# Fitting a nanobody to a contact-dependent growth inhibition immunity protein

The surface this nanobody covers is a patchwork of loops and short helical stretches, where acidic side chains and exposed backbone lie beside aromatic rings. It belongs to the target, an immunity protein from a contact-dependent growth inhibition system of Burkholderiales. The structures and binding effects described here may be plausible, but all are predictions and none is measured.

Target sequence: MLDFWGGSVMGVHRILRCLFSACLNQDFDLIFGTADDAIRAFFDHGSRDEVLAAIEEIRAIVNMNLQESEAQKLILEDLGSCYYYPADWPSAALWLNHVVGLLGG

Starting nanobody (VHH, 118 residues): QVQLVETGGGLVQPGGSLKLSCAASGSTFRFGRMGWYRQAPGKQRELVATMSSPGYTESEDSVKGRFTISRDNAKNTVYLQMNSLKPEDTAVYYCNAIRSSSRGEQYWGQGTQVTVSS

Predicted structure:
Amino acid sequence: MLDFWGGSVMGVHRILRCLFSACLNQDFDLIFGTADDAIRAFFDHGSRDEVLAAIEEIRAIVNMNLQESEAQKLILEDLGSCYYYPADWPSAALWLNHVVGLLGG
Amino acid sequence: QVQLVETGGGLVQPGGSLKLSCAASGSTFRFGRMGWYRQAPGKQRELVATMSSPGYTESEDSVKGRFTISRDNAKNTVYLQMNSLKPEDTAVYYCNAIRSSSRGEQYWGQGTQVTVSS
Repeated sequence: MLDFWGGSVMGVHRILRCLFSACLNQDFDLIFGTADDAIRAFFDHGSRDEVLAAIEEIRAIVNMNLQESEAQKLILEDLGSCYYYPADWPSAALWLNHVVGLLGG
Repeated sequence: QVQLVETGGGLVQPGGSLKLSCAASGSTFRFGRMGWYRQAPGKQRELVATMSSPGYTESEDSVKGRFTISRDNAKNTVYLQMNSLKPEDTAVYYCNAIRSSSRGEQYWGQGTQVTVSS
């Protein structure tokens, strides 16, 4: 049984929470340059298992077909991304699929 | 200190063309959305065109088909190709850029004058 976003059964999206809160922190652009560069740094320095888990977690979110407002809350609040993707991307799904591509998925 | 510097304004006859450029200096980060606004004498500043870093655009209906926005993300530079210029395009054109972080800092250039008259 899963609750909405981090239920007692598994802590859903643990790897993605770490990725977004650490790599897309409030100064990510000073540290890495762009959000894409931050994601590439995770790809370059993360273990293969962590990268594959991040891809799986991203794909699970995309497959939920969330309303855009729900996706924004998940990504920007629950997962802690300081990258404001709505300024750059028309939807969470478009951006998240782009991130999968950066991770080699 | 971040500064946006516009170039390419000037005087042109109706039907002519100009290309505006806006380059960011003093930044150690790349901008997200960049674009152009304009302000004619006695009018409010209005959107002309913007482009997100992945390339999604927004533009005012009155310039669609005549103005083309483009950018070079590596140089933190945005361009506006203006064709088929009309007297009503006369305005000061301002560059705008937004930092992509959740702080959402906006930066504005000082503006470049575009004058379309015969």

Numbering runs sequentially along each chain and follows no antibody scheme. At the outset, the binder's CDR1 reaches target Asp29, Thr34 and Ala87, and CDR2 lies over target Asp88, Trp89 and Pro90. CDR3 runs along target Cys82 to Tyr84 and also meets Asp29. Each round makes substitutions in the incumbent, the best design so far, and is judged against it.

## Round 1: F29K

Due to F29K, the predicted interaction is undermined. Binder Phe29, in CDR1, rests against target Asp29, and with lysine there the complex cannot be modelled reliably. A positive charge beside an aspartate looks attractive, but the ring's shape probably matters more, whether for the contact or for the loop's conformation. Phe29 stays.

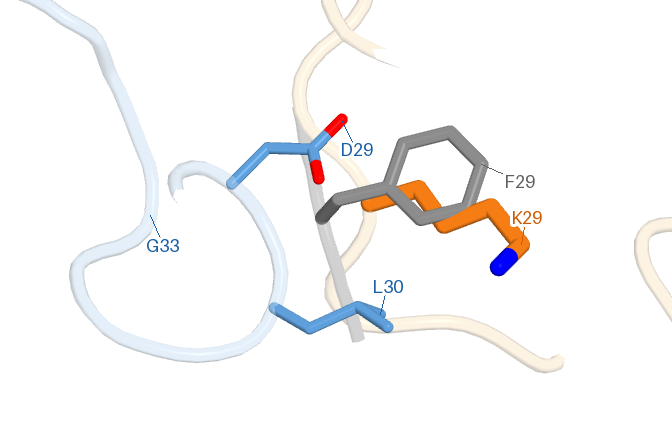
F29K is laid onto the earlier pose near target Asp29, Leu30 and Gly33, with the old side chain gray, the new one orange and the target's residues blue. In every panel, a dashed line is a polar contact in that particular model; the description keeps to bonds found in a majority of the models.

## Round 2: G32P+R33T

The G32P+R33T variant comes next, and its predicted binding is far weaker than the incumbent's. In CDR1, Gly32 grazes target Asp88 and Arg33 hydrogen-bonds to the backbone of target Ala87. The variant finds no convincing placement. Proline restricts the backbone and threonine lacks arginine's reach, so either could be responsible, and neither is kept.

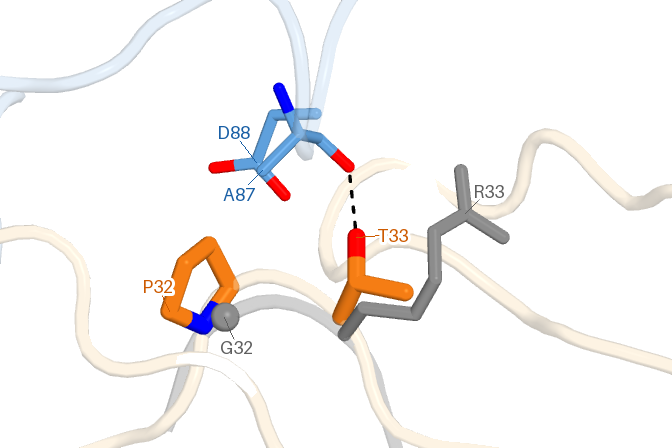
G32P and R33T are shown beside target Ala87 and Asp88.

## Round 3: F29K+S101R

F29K+S101R sharply weakens predicted binding. Besides removing the binder's Phe29 ring, it replaces CDR3 Ser101, which only skims target Gln26, Phe28, Asp29 and Cys82. No trustworthy pose emerges. Since F29K is unfavorable by itself, this says little about what arginine would do alone. The pair is dropped.

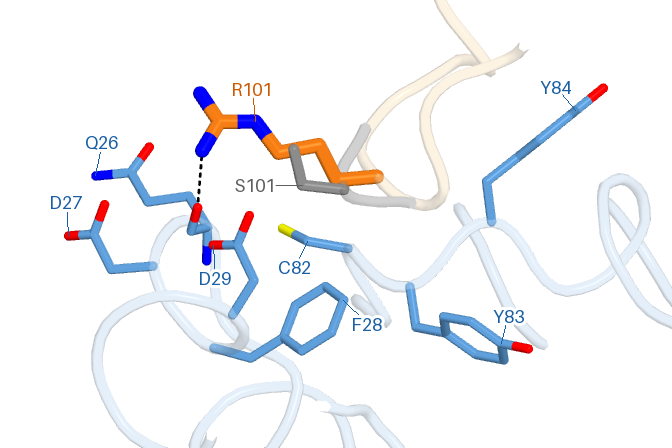
S101R is shown among target Gln26 to Asp29 and Cys82 to Tyr84.

## Round 4: R103Y

R103Y appears to have essentially no effect on modelled binding. Arg103 of CDR3 just brushes target Gln26, and the tyrosine makes no lasting contact. In this design there seems to be little to lose at the position, and the ring adds nothing. The incumbent keeps its arginine.

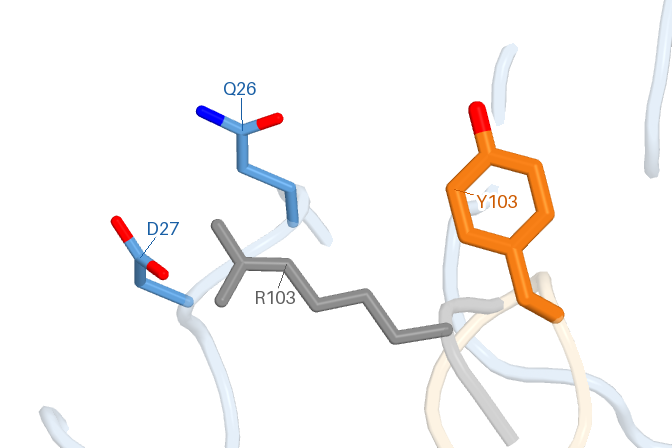
R103Y is shown near target Gln26 and Asp27.

## Round 5: Y56R

Y56R leaves the nanobody a much weaker binder in the prediction. Tyr56 of CDR2 lies against target Trp89 and Pro90, whereas the arginine variant has no dependable pose. Tryptophan and proline offer nonpolar faces, which probably suit an aromatic ring better than a flexible, charged chain. Tyr56 is retained.

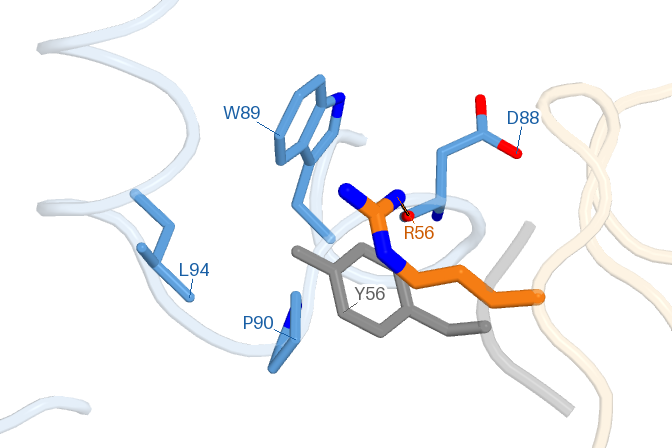
Y56R is shown with target Asp88, Trp89, Pro90 and Leu94.

## Round 6: R30S+R99D

If the binder receives R30S+R99D, it is expected to bind less strongly. CDR1 Arg30 leans on target Thr34, and CDR3 Arg99 forms a salt bridge with target Asp29. The variant's placement is uncertain. Putting one carboxylate opposite another is the obvious suspect, though shortening Arg30 may contribute. Both arginines stay.

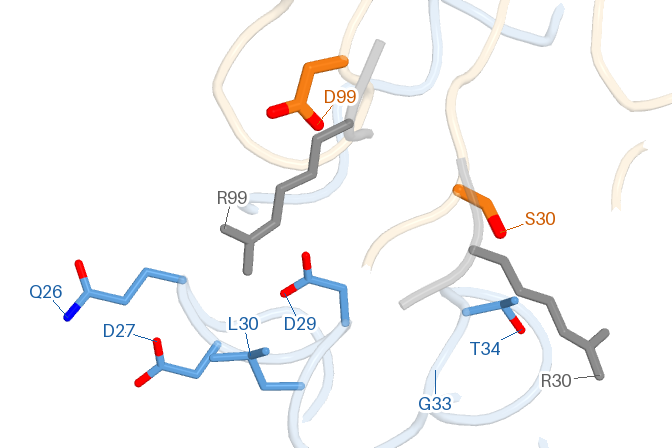
R30S and R99D are shown near target Asp27, Asp29, Leu30 and Thr34.

## Round 7: T28V+S101W

Due to T28V+S101W, the modelled interaction suffers. CDR1 Thr28 lies at the fringe of target Asp29 and Leu30, and binder Ser101 is also only lightly engaged. With no reliable structure for the variant, the cause is open. Tryptophan may fit poorly among the target's polar loop residues, but the valine cannot be cleared, and both are discarded.

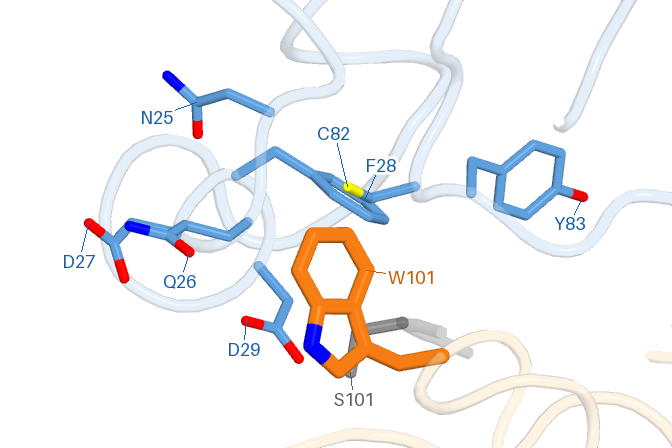
S101W is shown near target Gln26, Asp27, Phe28, Asp29 and Cys82.

## Round 8: S53W+S100G

For the S53W+S100G variant, computed binding is weaker than the incumbent's. CDR2 Ser53 hydrogen-bonds to target Asp88, while CDR3 Ser100 sits against target Tyr83 and pairs its backbone with that of Tyr84. The variant cannot be placed with assurance. Tryptophan may crowd the interface, or glycine may loosen the paired backbone. The serines remain.

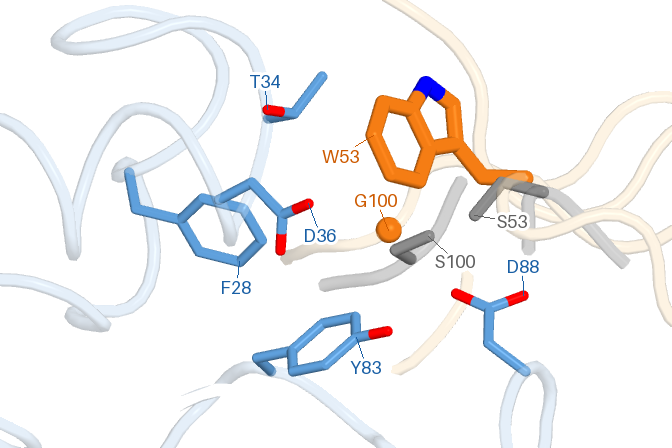
S53W and S100G are shown with target Phe28, Thr34, Tyr83 and Asp88.

## Round 9: S52N+S100N

S52N+S100N greatly weakens predicted binding. Ser52 of CDR2 nestles against target Asp88 and hydrogen-bonds to its backbone, and binder Ser100 lies equally close to target Tyr83 and Tyr84. Again there is no credible pose. Asparagine is still polar but larger, which suggests that space is tight at one or both sites. Neither change survives.

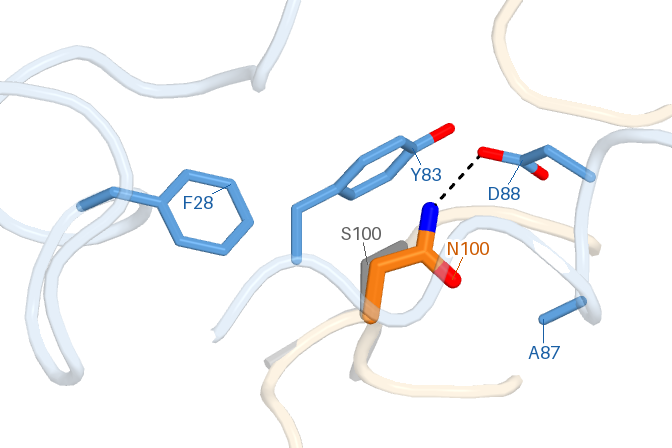
S100N is shown with target Phe28, Tyr83, Ala87 and Asp88.

## Round 10: T28R+Y56F

T28R+Y56F appears to improve modelled binding. Where binder Thr28 hardly reached the target, Arg28 now lies against target Leu30. Binder Phe56 covers target Trp89 and Pro90 as the tyrosine did, so the hydroxyl is unnecessary for that contact. The gain could come from arginine's reach, from a less polar ring, or from both. This variant becomes the incumbent.

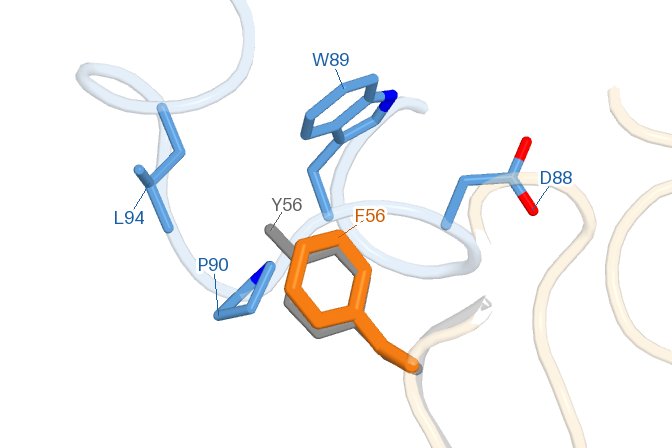
Y56F is shown with target Asp88, Trp89, Pro90 and Leu94.

## Round 11: R33T+F56Y

R33T+F56Y leaves the nanobody a weaker predicted binder. Like the arginine, binder Thr33 hydrogen-bonds to the backbone of target Ala87, and its own backbone bonds to target Asp88. The restored Tyr56 still covers target Trp89 and Pro90. These contacts do not explain the decline, and the incumbent stands.

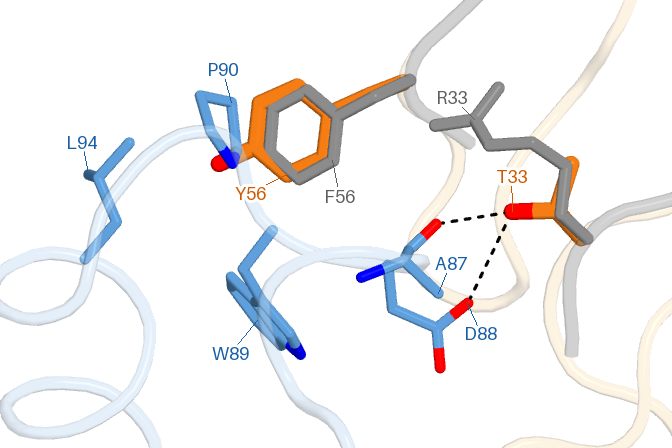
R33T and F56Y are shown with target Ala87, Asp88, Trp89 and Pro90.

## Round 12: R99P

If the incumbent receives R99P, it is predicted to bind far less strongly. Binder Arg99 both lies against target Asp29 and forms a salt bridge with it, and the proline variant has no well-defined pose. Proline removes the charge and also constrains CDR3 just before its backbone pairs with the target. Together with round 6, this suggests that the charge pair matters. Arg99 stays.

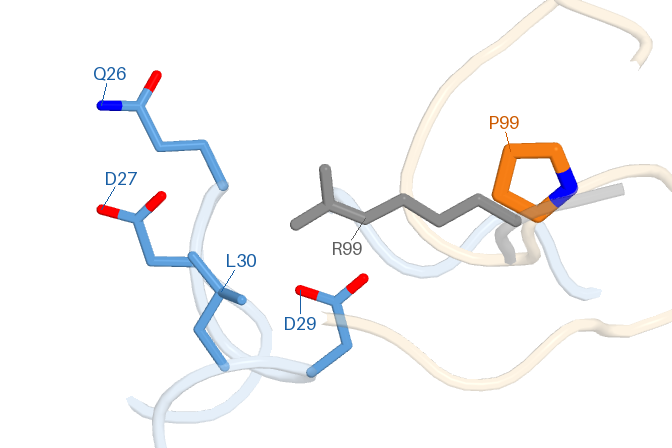
R99P is shown near target Gln26, Asp27, Asp29 and Leu30.

## Round 13: S101R

Due to S101R, the predicted interaction is greatly reinforced. Binder Ser101 made only glancing contacts, but arginine hydrogen-bonds to the backbone of target Gln26 and forms a salt bridge with target Asp27. Next door, binder Ser100 gains a hydrogen bond to target Asp88.

A long, positive side chain seems well matched to this acidic loop. In round 3 any such benefit was probably masked by F29K, although positions 28 and 56 of the binder also differed then. S101R is carried forward.

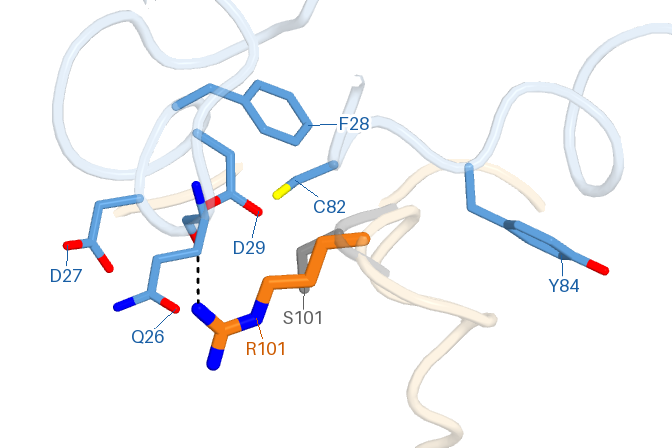
S101R is shown with target Gln26, Asp27, Phe28, Asp29, Cys82 and Tyr84.

## Round 14: R28W

With the R28W variant, modelled binding falls below the incumbent's. By now binder Arg28 only grazes target Asp29 and Leu30. Tryptophan settles against Leu30, but binder Phe29 loses its own contact with that leucine. The new ring may simply displace a better-placed neighbor, and it also removes a positive charge near an acidic loop. Arg28 is kept.

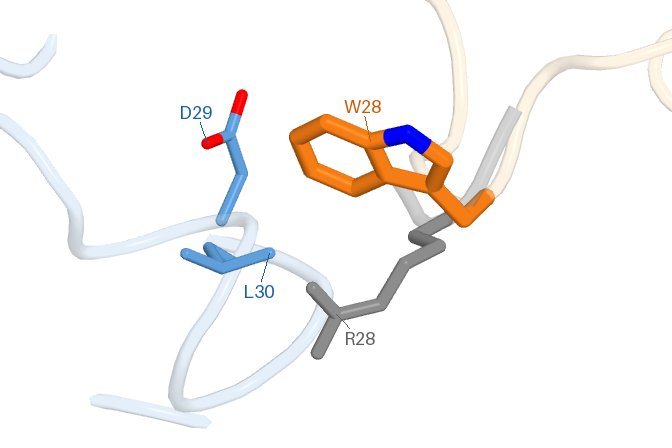
R28W is shown beside target Asp29 and Leu30.

## Round 15: F56Y+R101S

F56Y+R101S markedly weakens predicted binding. Binder Tyr56 keeps the contacts with target Trp89 and Pro90. Binder Ser101 still bonds to the backbone of target Gln26 and touches target Phe28, but the salt bridge to Asp27 is gone. Target Asp88 also loses its hydrogen bonds with binder Ser100 and the Arg33 backbone. Given round 13, losing Arg101 probably accounts for much of the drop. Both reversions are rejected.

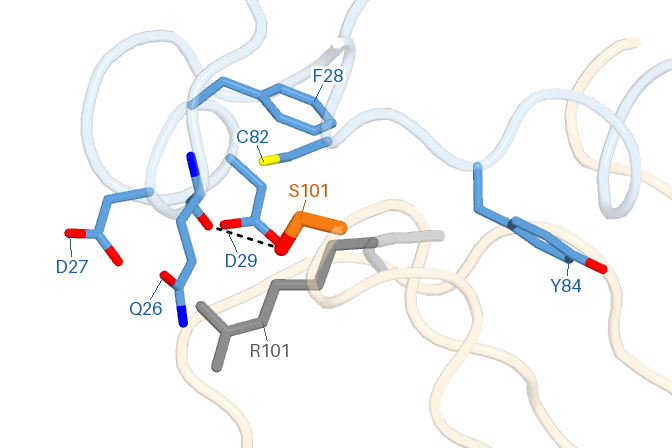
R101S is shown with target Gln26, Asp27, Phe28, Asp29, Cys82 and Tyr84.

## Round 16: S53D+S102L

S53D+S102L appears to strengthen computed binding. In CDR3, Leu102 preserves the serine's backbone hydrogen bond with target Cys82 and adds side-chain packing against it, while binder Ile98 comes to rest on target Ala87. In CDR2, Ser53 is by this stage only marginally in contact with target Asp88, and so is the aspartate that replaces it. Extra nonpolar contact is a plausible source of the gain, but the substitutions are never tested apart. Both enter the incumbent.

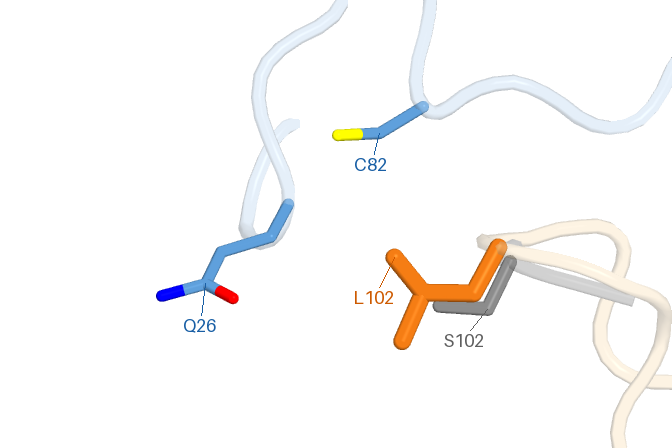
S102L is shown with target Gln26 and Cys82.

## Round 17: R33V+R103P

R33V+R103P leaves the nanobody a weaker binder, as modelled. Binder Val33 touches target Ala87 but lacks Arg33's hydrogen bonds to Ala87 and Asp88. Binder Arg103, peripheral in round 4, has since formed a salt bridge with target Glu77, and proline keeps no steady hold on the target.

The effects spread through CDR3. Arg101 loses its bridge to target Asp27 and leans on Phe28, and Leu102 picks up target Leu76 and Tyr84. Binder Ile98 and Ser100 lose their packing against target Ala87 and Tyr83, respectively. The new packing seemingly cannot repay these losses, and the pair is set aside.

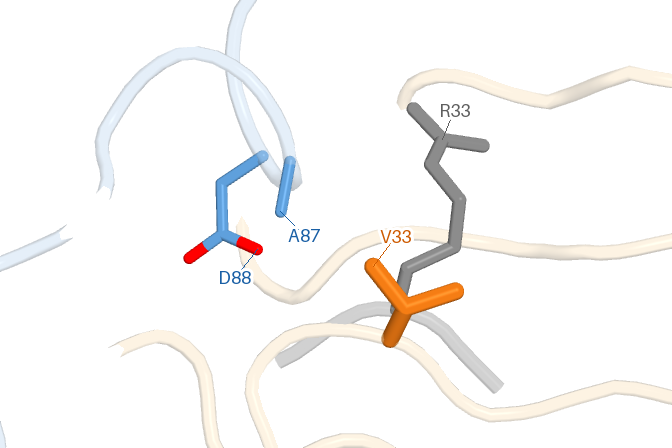
R33V is shown beside target Ala87 and Asp88.

## Round 18: G32T+P54T

If the incumbent receives G32T+P54T, it is expected to bind much less strongly. Binder Gly32 is at the edge of target Asp88, and CDR2 Pro54 fits against target Asp88 and Trp89. The variant yields no reliable pose. Glycine and proline both shape loops in ways threonine cannot, so either loop may be distorted. The original residues stay.

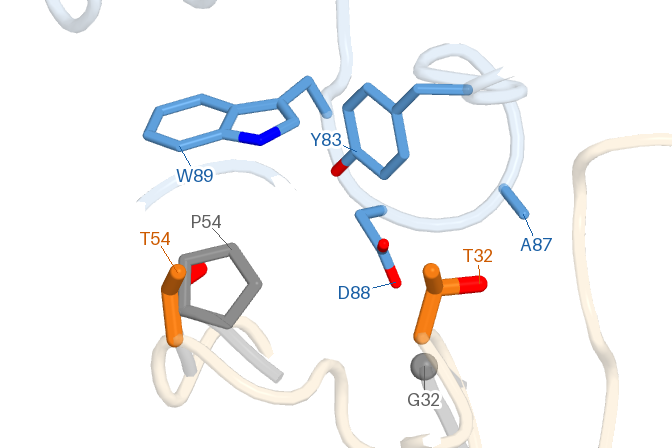
G32T and P54T are laid onto the earlier pose near target Tyr83, Ala87, Asp88 and Trp89.

## Round 19: R33T

Due to R33T, the predicted interaction is severely undermined. Binder Arg33's hydrogen bonds to target Ala87 and Asp88 disappear, and threonine makes no persistent contact. The pose shifts, and binder Ile98 leaves target Ala87. This time the effect belongs to position 33 alone. Threonine kept its hydrogen bonds in round 11 and that variant still fared worse, so arginine's length or charge probably contributes beyond those bonds. Arg33 is retained.

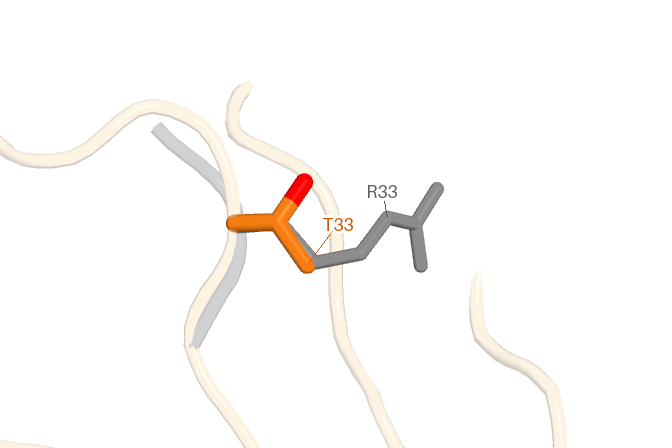
R33T is shown with the old binder laid onto the new pose, where no target residue is close enough to be drawn.

## What this target wants from a binder

The best design is the one from round 16, carrying T28R+S53D+Y56F+S101R+S102L. It is predicted to bind far better than the starting nanobody, and its interface is modelled with confidence.

Final sequence: QVQLVETGGGLVQPGGSLKLSCAASGSRFRFGRMGWYRQAPGKQRELVATMSDPGFTESEDSVKGRFTISRDNAKNTVYLQMNSLKPEDTAVYYCNAIRSRLRGEQYWGQGTQVTVSS

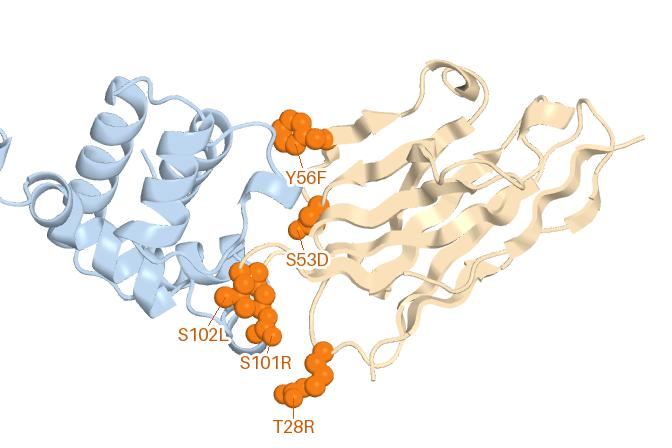
The whole final complex is shown with the target pale blue, the binder pale orange and the side chains that differ from the start as orange spheres.

The predictions favor a positively charged CDR3, with Arg99 meeting target Asp29, Arg101 meeting Asp27 and Arg103 meeting Glu77. The case for Arg101 is the clearest, while Arg103's role depends on the surrounding design. Within that loop, binder positions 100 and 102 pair their backbones with target Tyr84 and Cys82. A small serine appears to suit the former, and the latter accommodates leucine.

Around target Ala87 to Pro90, the models favor the long binder Arg33 for the Ala87 backbone, with Ile98 alongside, and compact Ser52 and Pro54 against Asp88. They also favor an aromatic ring at binder position 56 over Trp89 and Pro90. Binder Phe29 supplies another ring against target Asp29 and Leu30.

The predictions argue against lysine at binder position 29, arginine at 56, tryptophan at 28, a short side chain at 33, and proline or an acid at 99. Replacing binder Gly32, Ser52, Pro54 or Ser100 also looks risky, though that evidence comes only from paired substitutions. Overall, the favored binder reaches the target's acids with arginines and adds bulk only where the existing contacts can stay in place.